# Sequence changes in a nanobody designed against LAMTOR5

## The starting design and its pose

The starting design was a 117-residue nanobody modelled against LAMTOR5, a subunit of the Ragulator complex. Residues are numbered sequentially along each chain, not by an antibody scheme.

Target sequence: MEATLEQHLEDTMKNPSIVGVLCTDSQGLNLGCRGTLSDEHAGVISVLAQQAAKLTSDPTDIPVVCLESDNGNIMIQKHDGITVAVHKMA

Starting nanobody: EVQLVESGGGLVQPGGSLRLSCAASGGISGASLMGWFRQAPGKEREFVAAILVSLSARAYADSVKGRFTISADNSKNTAYLQMNSLKPEDTAVYYCAKLDSYNNWDWGQGTLVTVSS

Backbone model:
Amino acid sequence: MEATLEQHLEDTMKNPSIVGVLCTDSQGLNLGCRGTLSDEHAGVISVLAQQAAKLTSDPTDIPVVCLESDNGNIMIQKHDGITVAVHKMA
Amino acid sequence: EVQLVESGGGLVQPGGSLRLSCAASGGISGASLMGWFRQAPGKEREFVAAILVSLSARAYADSVKGRFTISADNSKNTAYLQMNSLKPEDTAVYYCAKLDSYNNWDWGQGTLVTVSS
């Protein structure tokens, strides 16, 4: 039971296109990470997710933030107080 | 402590271009994120663009996507915002921001961009 988040991280990384994953709480605390995403990214990713929520007038319309790069995209979404970031290669 | 100094703001006609610069006196080698925000009179500060320097990954607000380009030059400790196809609604004070890997925010003083005929 305590491994539910850890199992989800491992399952996510089974996709060969996914090279990093990170979860944070609402305060930016790193709850778990794998691959290219690490503890140093937790704060900025949480802040980006919070700022994106201010771009919508509907609090139930939760945006996905996409950071684009030559090394793939980092997709960030906040859901139920948990922010998840996935770094996916093309 | 990092000090951020913006430059490049000014008055420009609709359809024009400006390039904003943000010099970070302490460098950007330790920065996790460089960004631009803007605040029009009577409005809340809003996100414009960001670059996650360690991964060279960029994000833009929908209102500027395709017109603005953020970049960074680590050798000059400077982030840039190239603003093309400017519109009157882009008029605002533009603030440079830095969020480091220790979750410390630093803000510049702002540079005014006015888009008007």

The nanobody lay across a target helix and the neighbouring strands. On the helix, its L33 (CDR1) met target V44 and L48, while in CDR3 its L99 met V44 and V47 and its S101 touched E40. From CDR2, S54 hydrogen-bonded to target H41, L52 rested against H41 and L67, A57 against L67, and L55 against I74. Target E68 formed a backbone-to-backbone hydrogen bond with binder R58 and a salt bridge with framework residue K65.

All structures and mutation effects described here were computed, and none was measured. Each step mutated the best design so far, called the baseline, and was compared with it.

## Step 1: S32->V

S32->V was predicted to be harmless, but brought no advantage. This CDR1 serine had made no consistent contact, whereas valine reached target V44. The added nonpolar contact apparently counted for little, and the mutation was not kept.

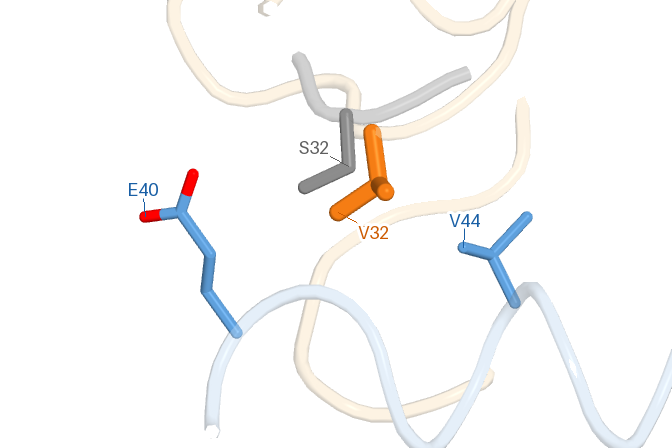
Binder mutation S32->V near target E40 and V44, with the old side chain gray, the new one orange and target residues blue. Only one of the repeated predictions is pictured each time, with dashes for its possible hydrogen bonds; some don't hold up in repeat predictions, and the text doesn't count them.

## Step 2: A57->V

With A57->V, predicted affinity was lower. The alanine had sat against target L67, and the valine variant could not be placed reliably. Valine branches close to the backbone and may have been too bulky beside the target strand. Alanine stayed.

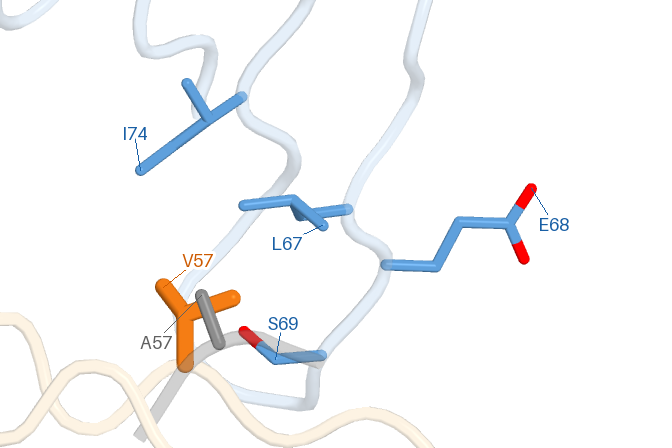
A57->V beside target L67, E68, S69 and I74.

## Step 3: S101->K

S101->K ranked better and became the baseline. Serine had touched target E40, but the lysine found no consistent partner; elsewhere, binder L52 gained a contact with target V44. A positive charge near E40 could be favorable, yet no salt bridge appeared, so the contacts did not clearly explain the gain.

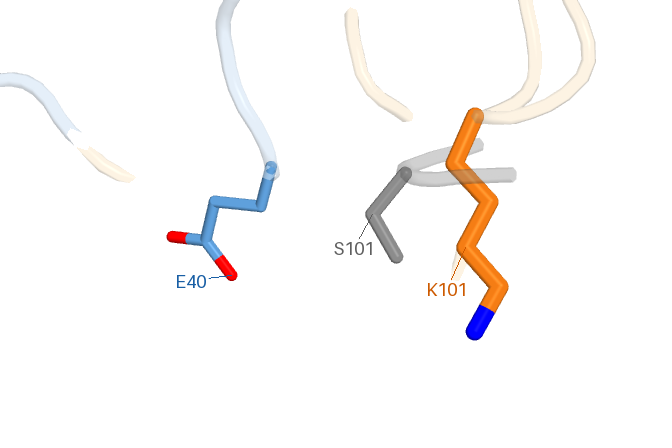
S101->K with target E40.

## Step 4: L33->I + A50->W + R58->S

The combination L33->I + A50->W + R58->S was predicted to be very harmful and was discarded. In the baseline, L33 met target V44 and L48, A50 had no regular partner, and R58 bonded to the backbone of E68. The variant had no dependable pose. Reshaping a leucine, adding a large ring and removing a charge all at once left the cause unresolved.

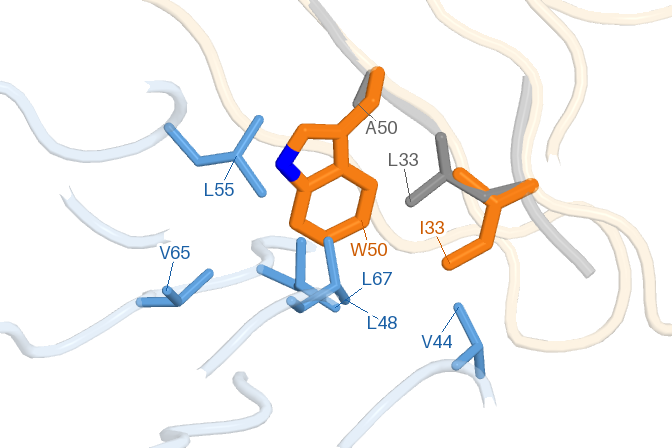
L33->I and A50->W, overlaid on the earlier pose, with target V44, L48, L55 and L67.

## Step 5: L55->V + A57->Y + R58->P

L55->V + A57->Y + R58->P ranked far worse and was dropped. These CDR2 positions had engaged target I74, L67 and E68, respectively, and the variant's placement was uncertain. Valine has less reach than leucine, tyrosine needs far more room than alanine, and proline lacks the amide hydrogen often used in strand pairing. Any of these could have contributed.

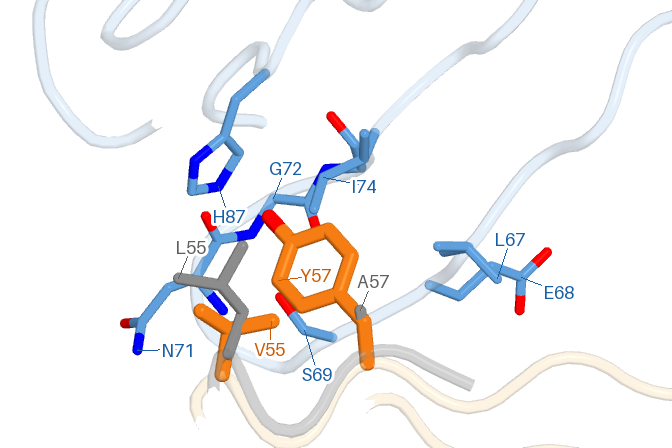
A57->Y and L55->V, overlaid on the earlier pose, near target L67, E68, S69 and I74.

## Step 6: L52->M + L55->A + L99->P

Predicted affinity fell sharply with L52->M + L55->A + L99->P, so the baseline stood. Binder L52 had contacted target V44 and L67, binder L55 had met I74, and L99 had covered V44 and V47. No convincing complex emerged. Disturbing these leucines together probably cost nonpolar contact, and proline may also have distorted CDR3.

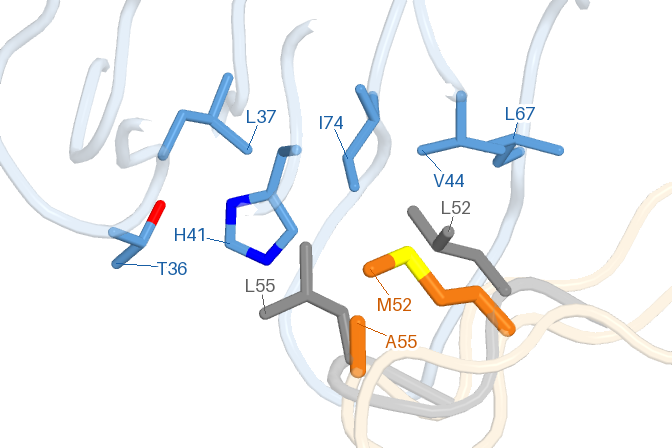
L52->M and L55->A, overlaid on the earlier pose, with target L37, H41, V44, L67 and I74.

## Step 7: A59->D

A59->D underperformed badly in silico and was rejected. The CDR2 alanine had only grazed target C66 and L67, yet aspartate left the binding mode unresolved. A carboxylate is costly to shield from water, which may explain why so slight a contact was so sensitive.

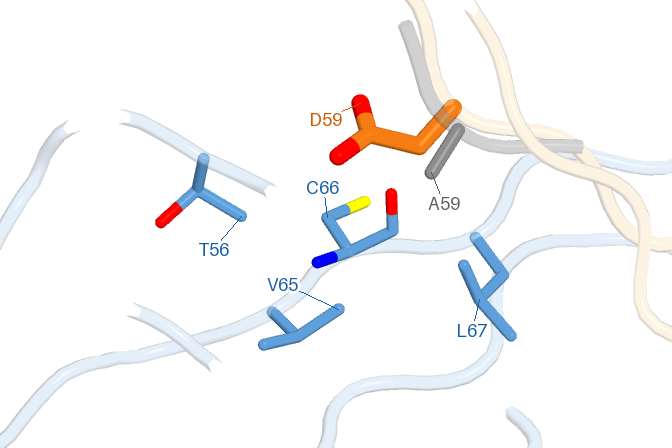
A59->D near target V65, C66 and L67.

## Step 8: S54->Y

S54->Y was predicted to weaken binding greatly and was not retained. Serine had hydrogen-bonded to target H41, whereas the tyrosine variant had no reliable placement. Tyrosine also carries a hydroxyl, but at the end of a large ring that may not have fitted here.

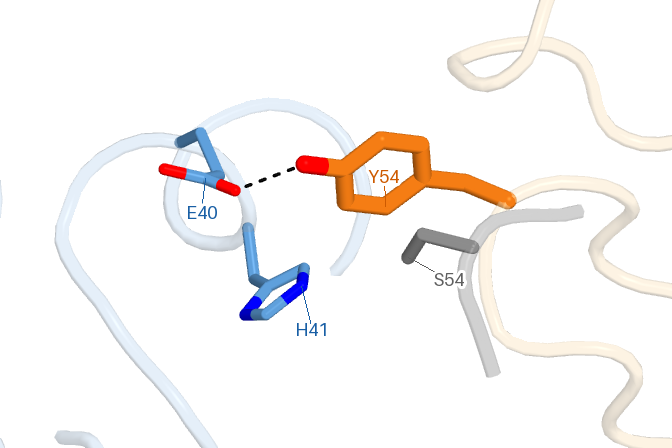
S54->Y beside target E40 and H41.

## Step 9: A57->S

A57->S ranked far below the baseline and was set aside. The alanine's contact with target L67 gave way to an uncertain pose. Serine is only a little larger, so the likelier problem was a polar hydroxyl facing a hydrocarbon side chain. Together with the valine result, this suggested limits on both polarity and size.

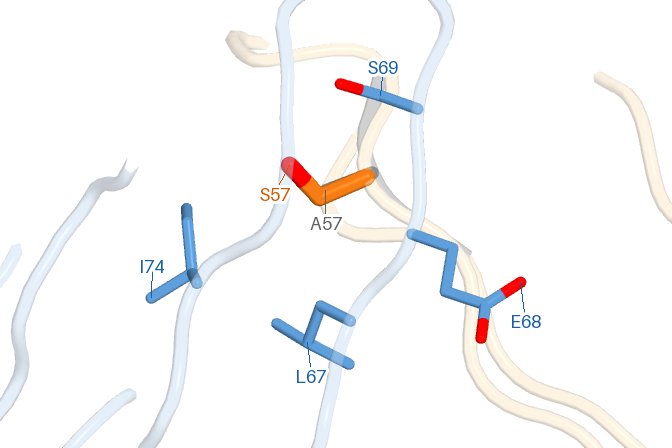
A57->S with target L67, E68, S69 and I74.

## Step 10: L55->S

For binder mutation L55->S, predicted affinity was much lower, and leucine was retained. It had lain against target I74, and without it the nanobody could not be positioned with confidence. A short, polar serine presumably could not cover that hydrophobic surface.

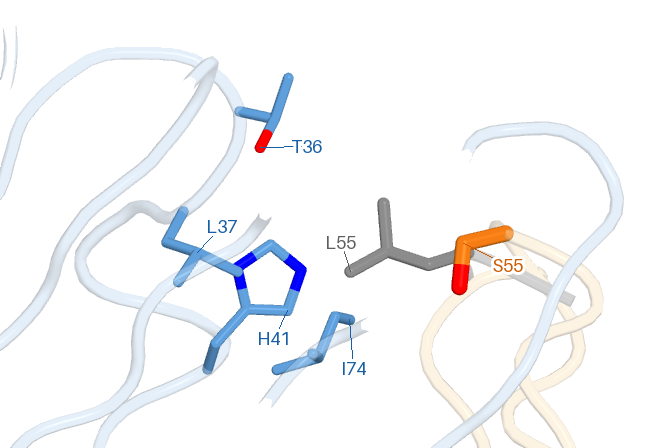
L55->S, overlaid on the earlier pose, near target T36, L37, H41 and I74.

## Step 11: L33->I

On its own, L33->I ranked level with the baseline and was not adopted. Isoleucine preserved the contacts with target V44 and L48. Binder K101 gained a contact with target G43, while binder L52 lost its contact with V44. Either aliphatic isomer seemed to suit this site, so L33->I alone was unlikely to account for step 4.

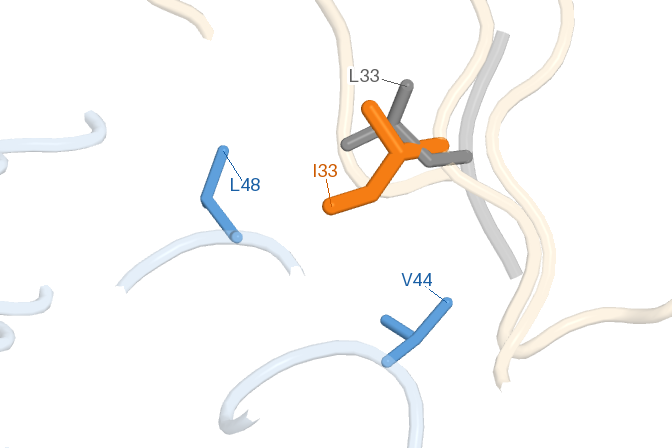
L33->I against target V44 and L48.

## Step 12: L99->I

L99->I left predicted affinity essentially unchanged, and the baseline remained. Isoleucine only brushed target V44 and V47, which leucine had contacted more fully. Binder W105 picked up target Q51, and binder L52 lost V44. These small gains and losses may have cancelled.

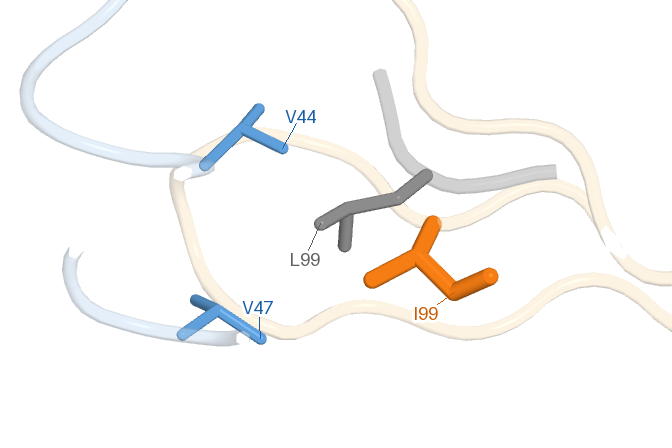
L99->I with target V44 and V47.

## Step 13: S32->I + R58->N + A59->I

S32->I + R58->N + A59->I was predicted to be strongly harmful and went no further. In this baseline, S32 touched target V44, R58 paired with the E68 backbone, and A59 lightly met C66 and L67. The variant yielded no trustworthy pose. Crowding at position 59 or loss of the arginine could have mattered, but neither was tested alone.

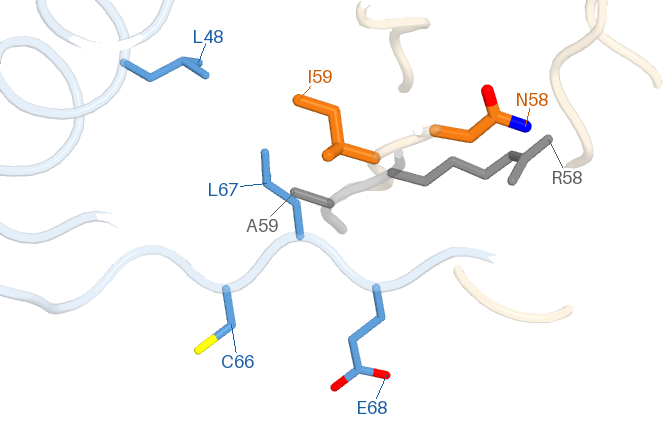
A59->I and R58->N near target L48, C66, L67 and E68.

## Step 14: S32->V + L33->I + L52->I

S32->V + L33->I + L52->I outperformed the baseline in silico and replaced it. V32 made only slight contact with target V44, and I33 kept V44 and L48. Binder I52 retained target L67 but exchanged V44 for L48. Elsewhere, binder L55 gained target L37, K101 gained G43 and W105 gained Q51, while the hydrogen bond from binder S54 to H41 disappeared.

Better nonpolar packing may have outweighed that lost bond. S32->V and L33->I had each been neutral, which made L52->I a plausible contributor, but it was never isolated and the gain belonged to the combination.

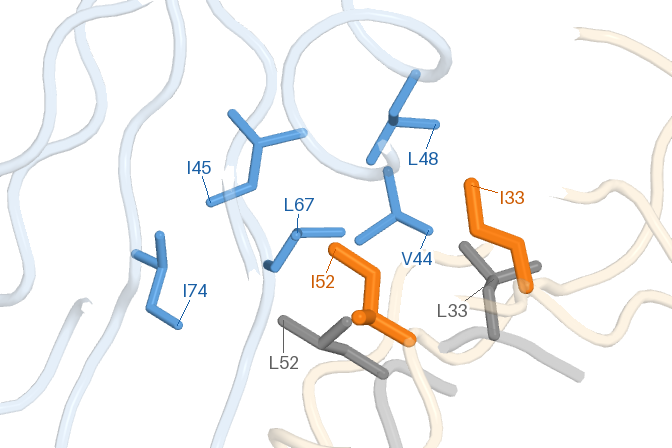
L52->I and L33->I with target V44, I45, L48 and L67.

## Step 15: I52->L + A57->I + K101->S

I52->L + A57->I + K101->S ranked much worse and was abandoned. Binder I52 had met target L48 and L67, A57 had met L67, and K101 had lain along G43 and V44. No reliable pose remained. Two mutations restored starting residues, while the third put a branched side chain where valine had already fared poorly. Crowding at position 57 was therefore plausible, although the reversions may have added to the loss.

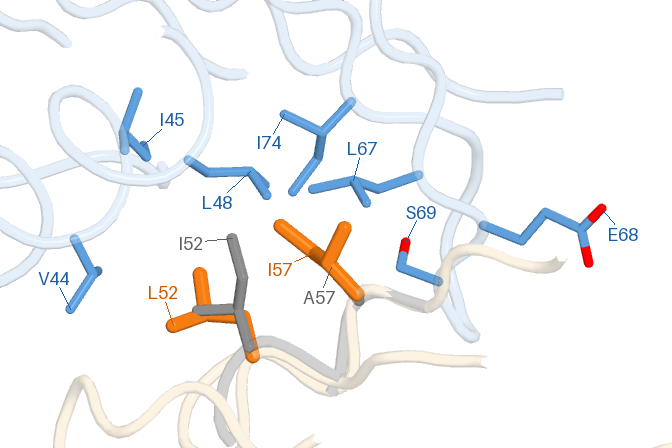
A57->I and I52->L, overlaid on the earlier pose, among target V44, L48, L67 and I74.

## Step 16: A50->W

A50->W was predicted to strengthen binding and was carried forward. Where alanine had made no lasting contact, tryptophan spread across target L48, Q51, A52 and L55. Binder framework residue F47 also reached target L55, and binder L99 gained Q51. The broad indole ring apparently covered helical surface that alanine could not reach.

The same mutation had been part of the poorly ranked step 4. This cast suspicion on R58->S, although the baseline had since changed and tryptophan may have needed its new neighbours.

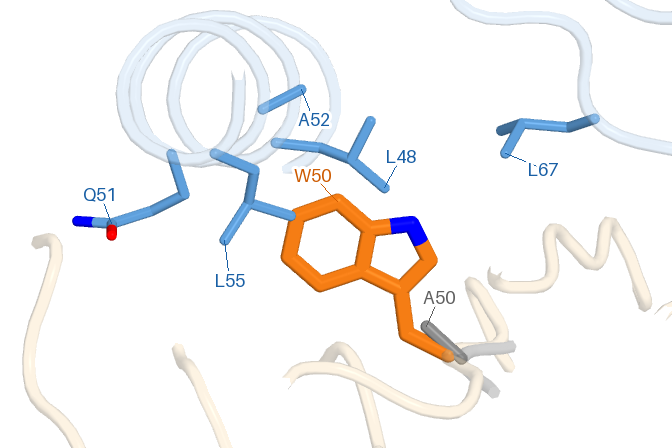
A50->W against target L48, Q51, A52, L55 and L67.

## Step 17: L55->R

Binder mutation L55->R was predicted to weaken binding severely and was rejected. The leucine had by then nestled among target L37, H41 and I74, and the arginine variant could not be placed dependably. Arginine has ample reach but would bring a charge into a largely nonpolar site. As with serine, losing the hydrophobic fit was the likely cause.

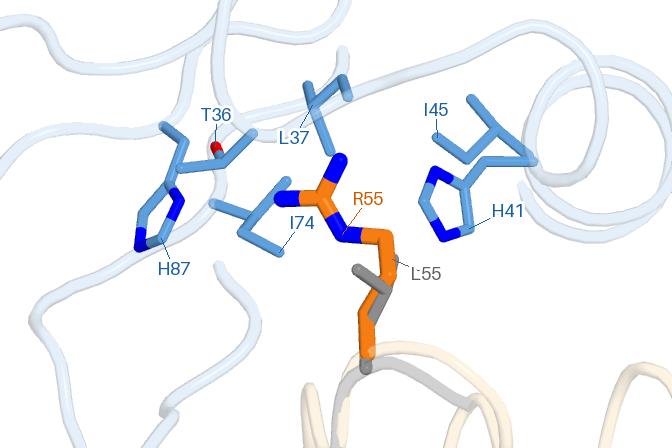
L55->R, overlaid on the earlier pose, near target L37, H41, I45 and I74.

## Step 18: A57->G

A57->G underperformed by a wide margin in silico, and alanine was kept. Glycine removed the methyl group that had met target L67, and the pose became uncertain. Lost packing or added backbone flexibility could explain this. Larger, more polar and smaller replacements had now all ranked below alanine.

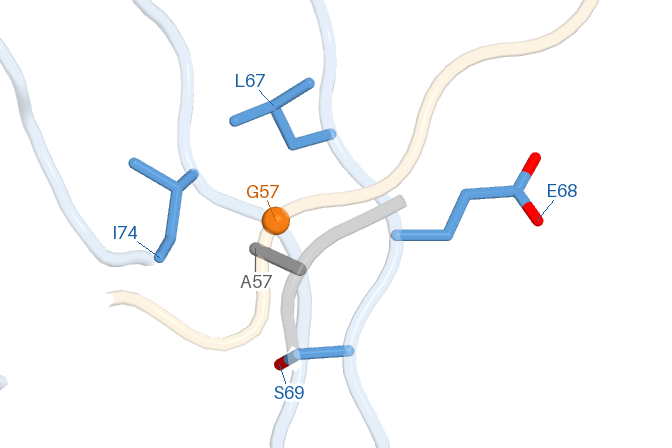
A57->G, overlaid on the earlier pose, beside target L67, E68, S69 and I74.

## The final design

The best design was that of step 16, carrying S32->V + L33->I + A50->W + L52->I + S101->K. It ranked far better than the start, although its predicted interface was only moderately confident.

Final nanobody: EVQLVESGGGLVQPGGSLRLSCAASGGISGAVIMGWFRQAPGKEREFVAWIIVSLSARAYADSVKGRFTISADNSKNTAYLQMNSLKPEDTAVYYCAKLDKYNNWDWGQGTLVTVSS

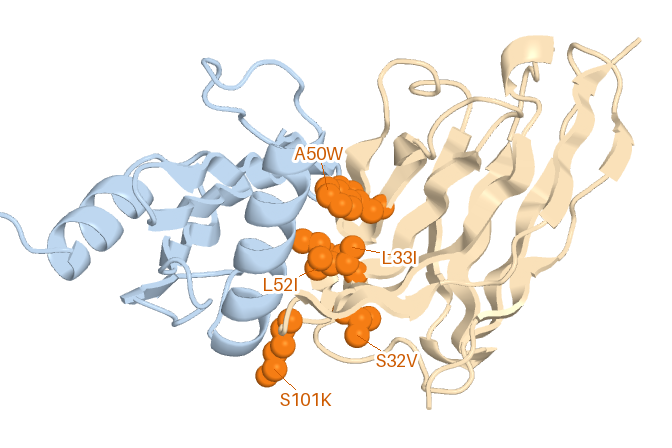
The final complex, with the target pale blue, the binder pale orange and side chains that differ from the start as orange spheres.

## What the target wants from a binder

The predictions favored broad nonpolar coverage of the target helix. Leucine or isoleucine served at binder position 33, against V44 and L48, and at position 99, near V47. The best design placed I52 between target L48 and L67, and W50 across target L48, Q51, A52 and L55, with binder F47 alongside. Lysine was preferred to serine at position 101, ending against target G43 and V44. Binder N103 and W105 also engaged target Q51, the former through a hydrogen bond.

The rest of CDR2 was less forgiving. The predictions favored leucine at binder position 55 for target L37, H41 and I74, and specifically alanine at position 57 for L67. Binder R58 kept its backbone bond to target E68 and formed a salt bridge with D70, while binder K65 paired with E68. Every variant that replaced R58 ranked far worse, though always with other mutations present.

The changes to avoid, by these predictions, were polar or charged residues at binder position 55, any departure from alanine at 57, aspartate at 59 and a bulky aromatic at 54. Added bulk was favored at position 50, where there appeared to be open helical surface to cover.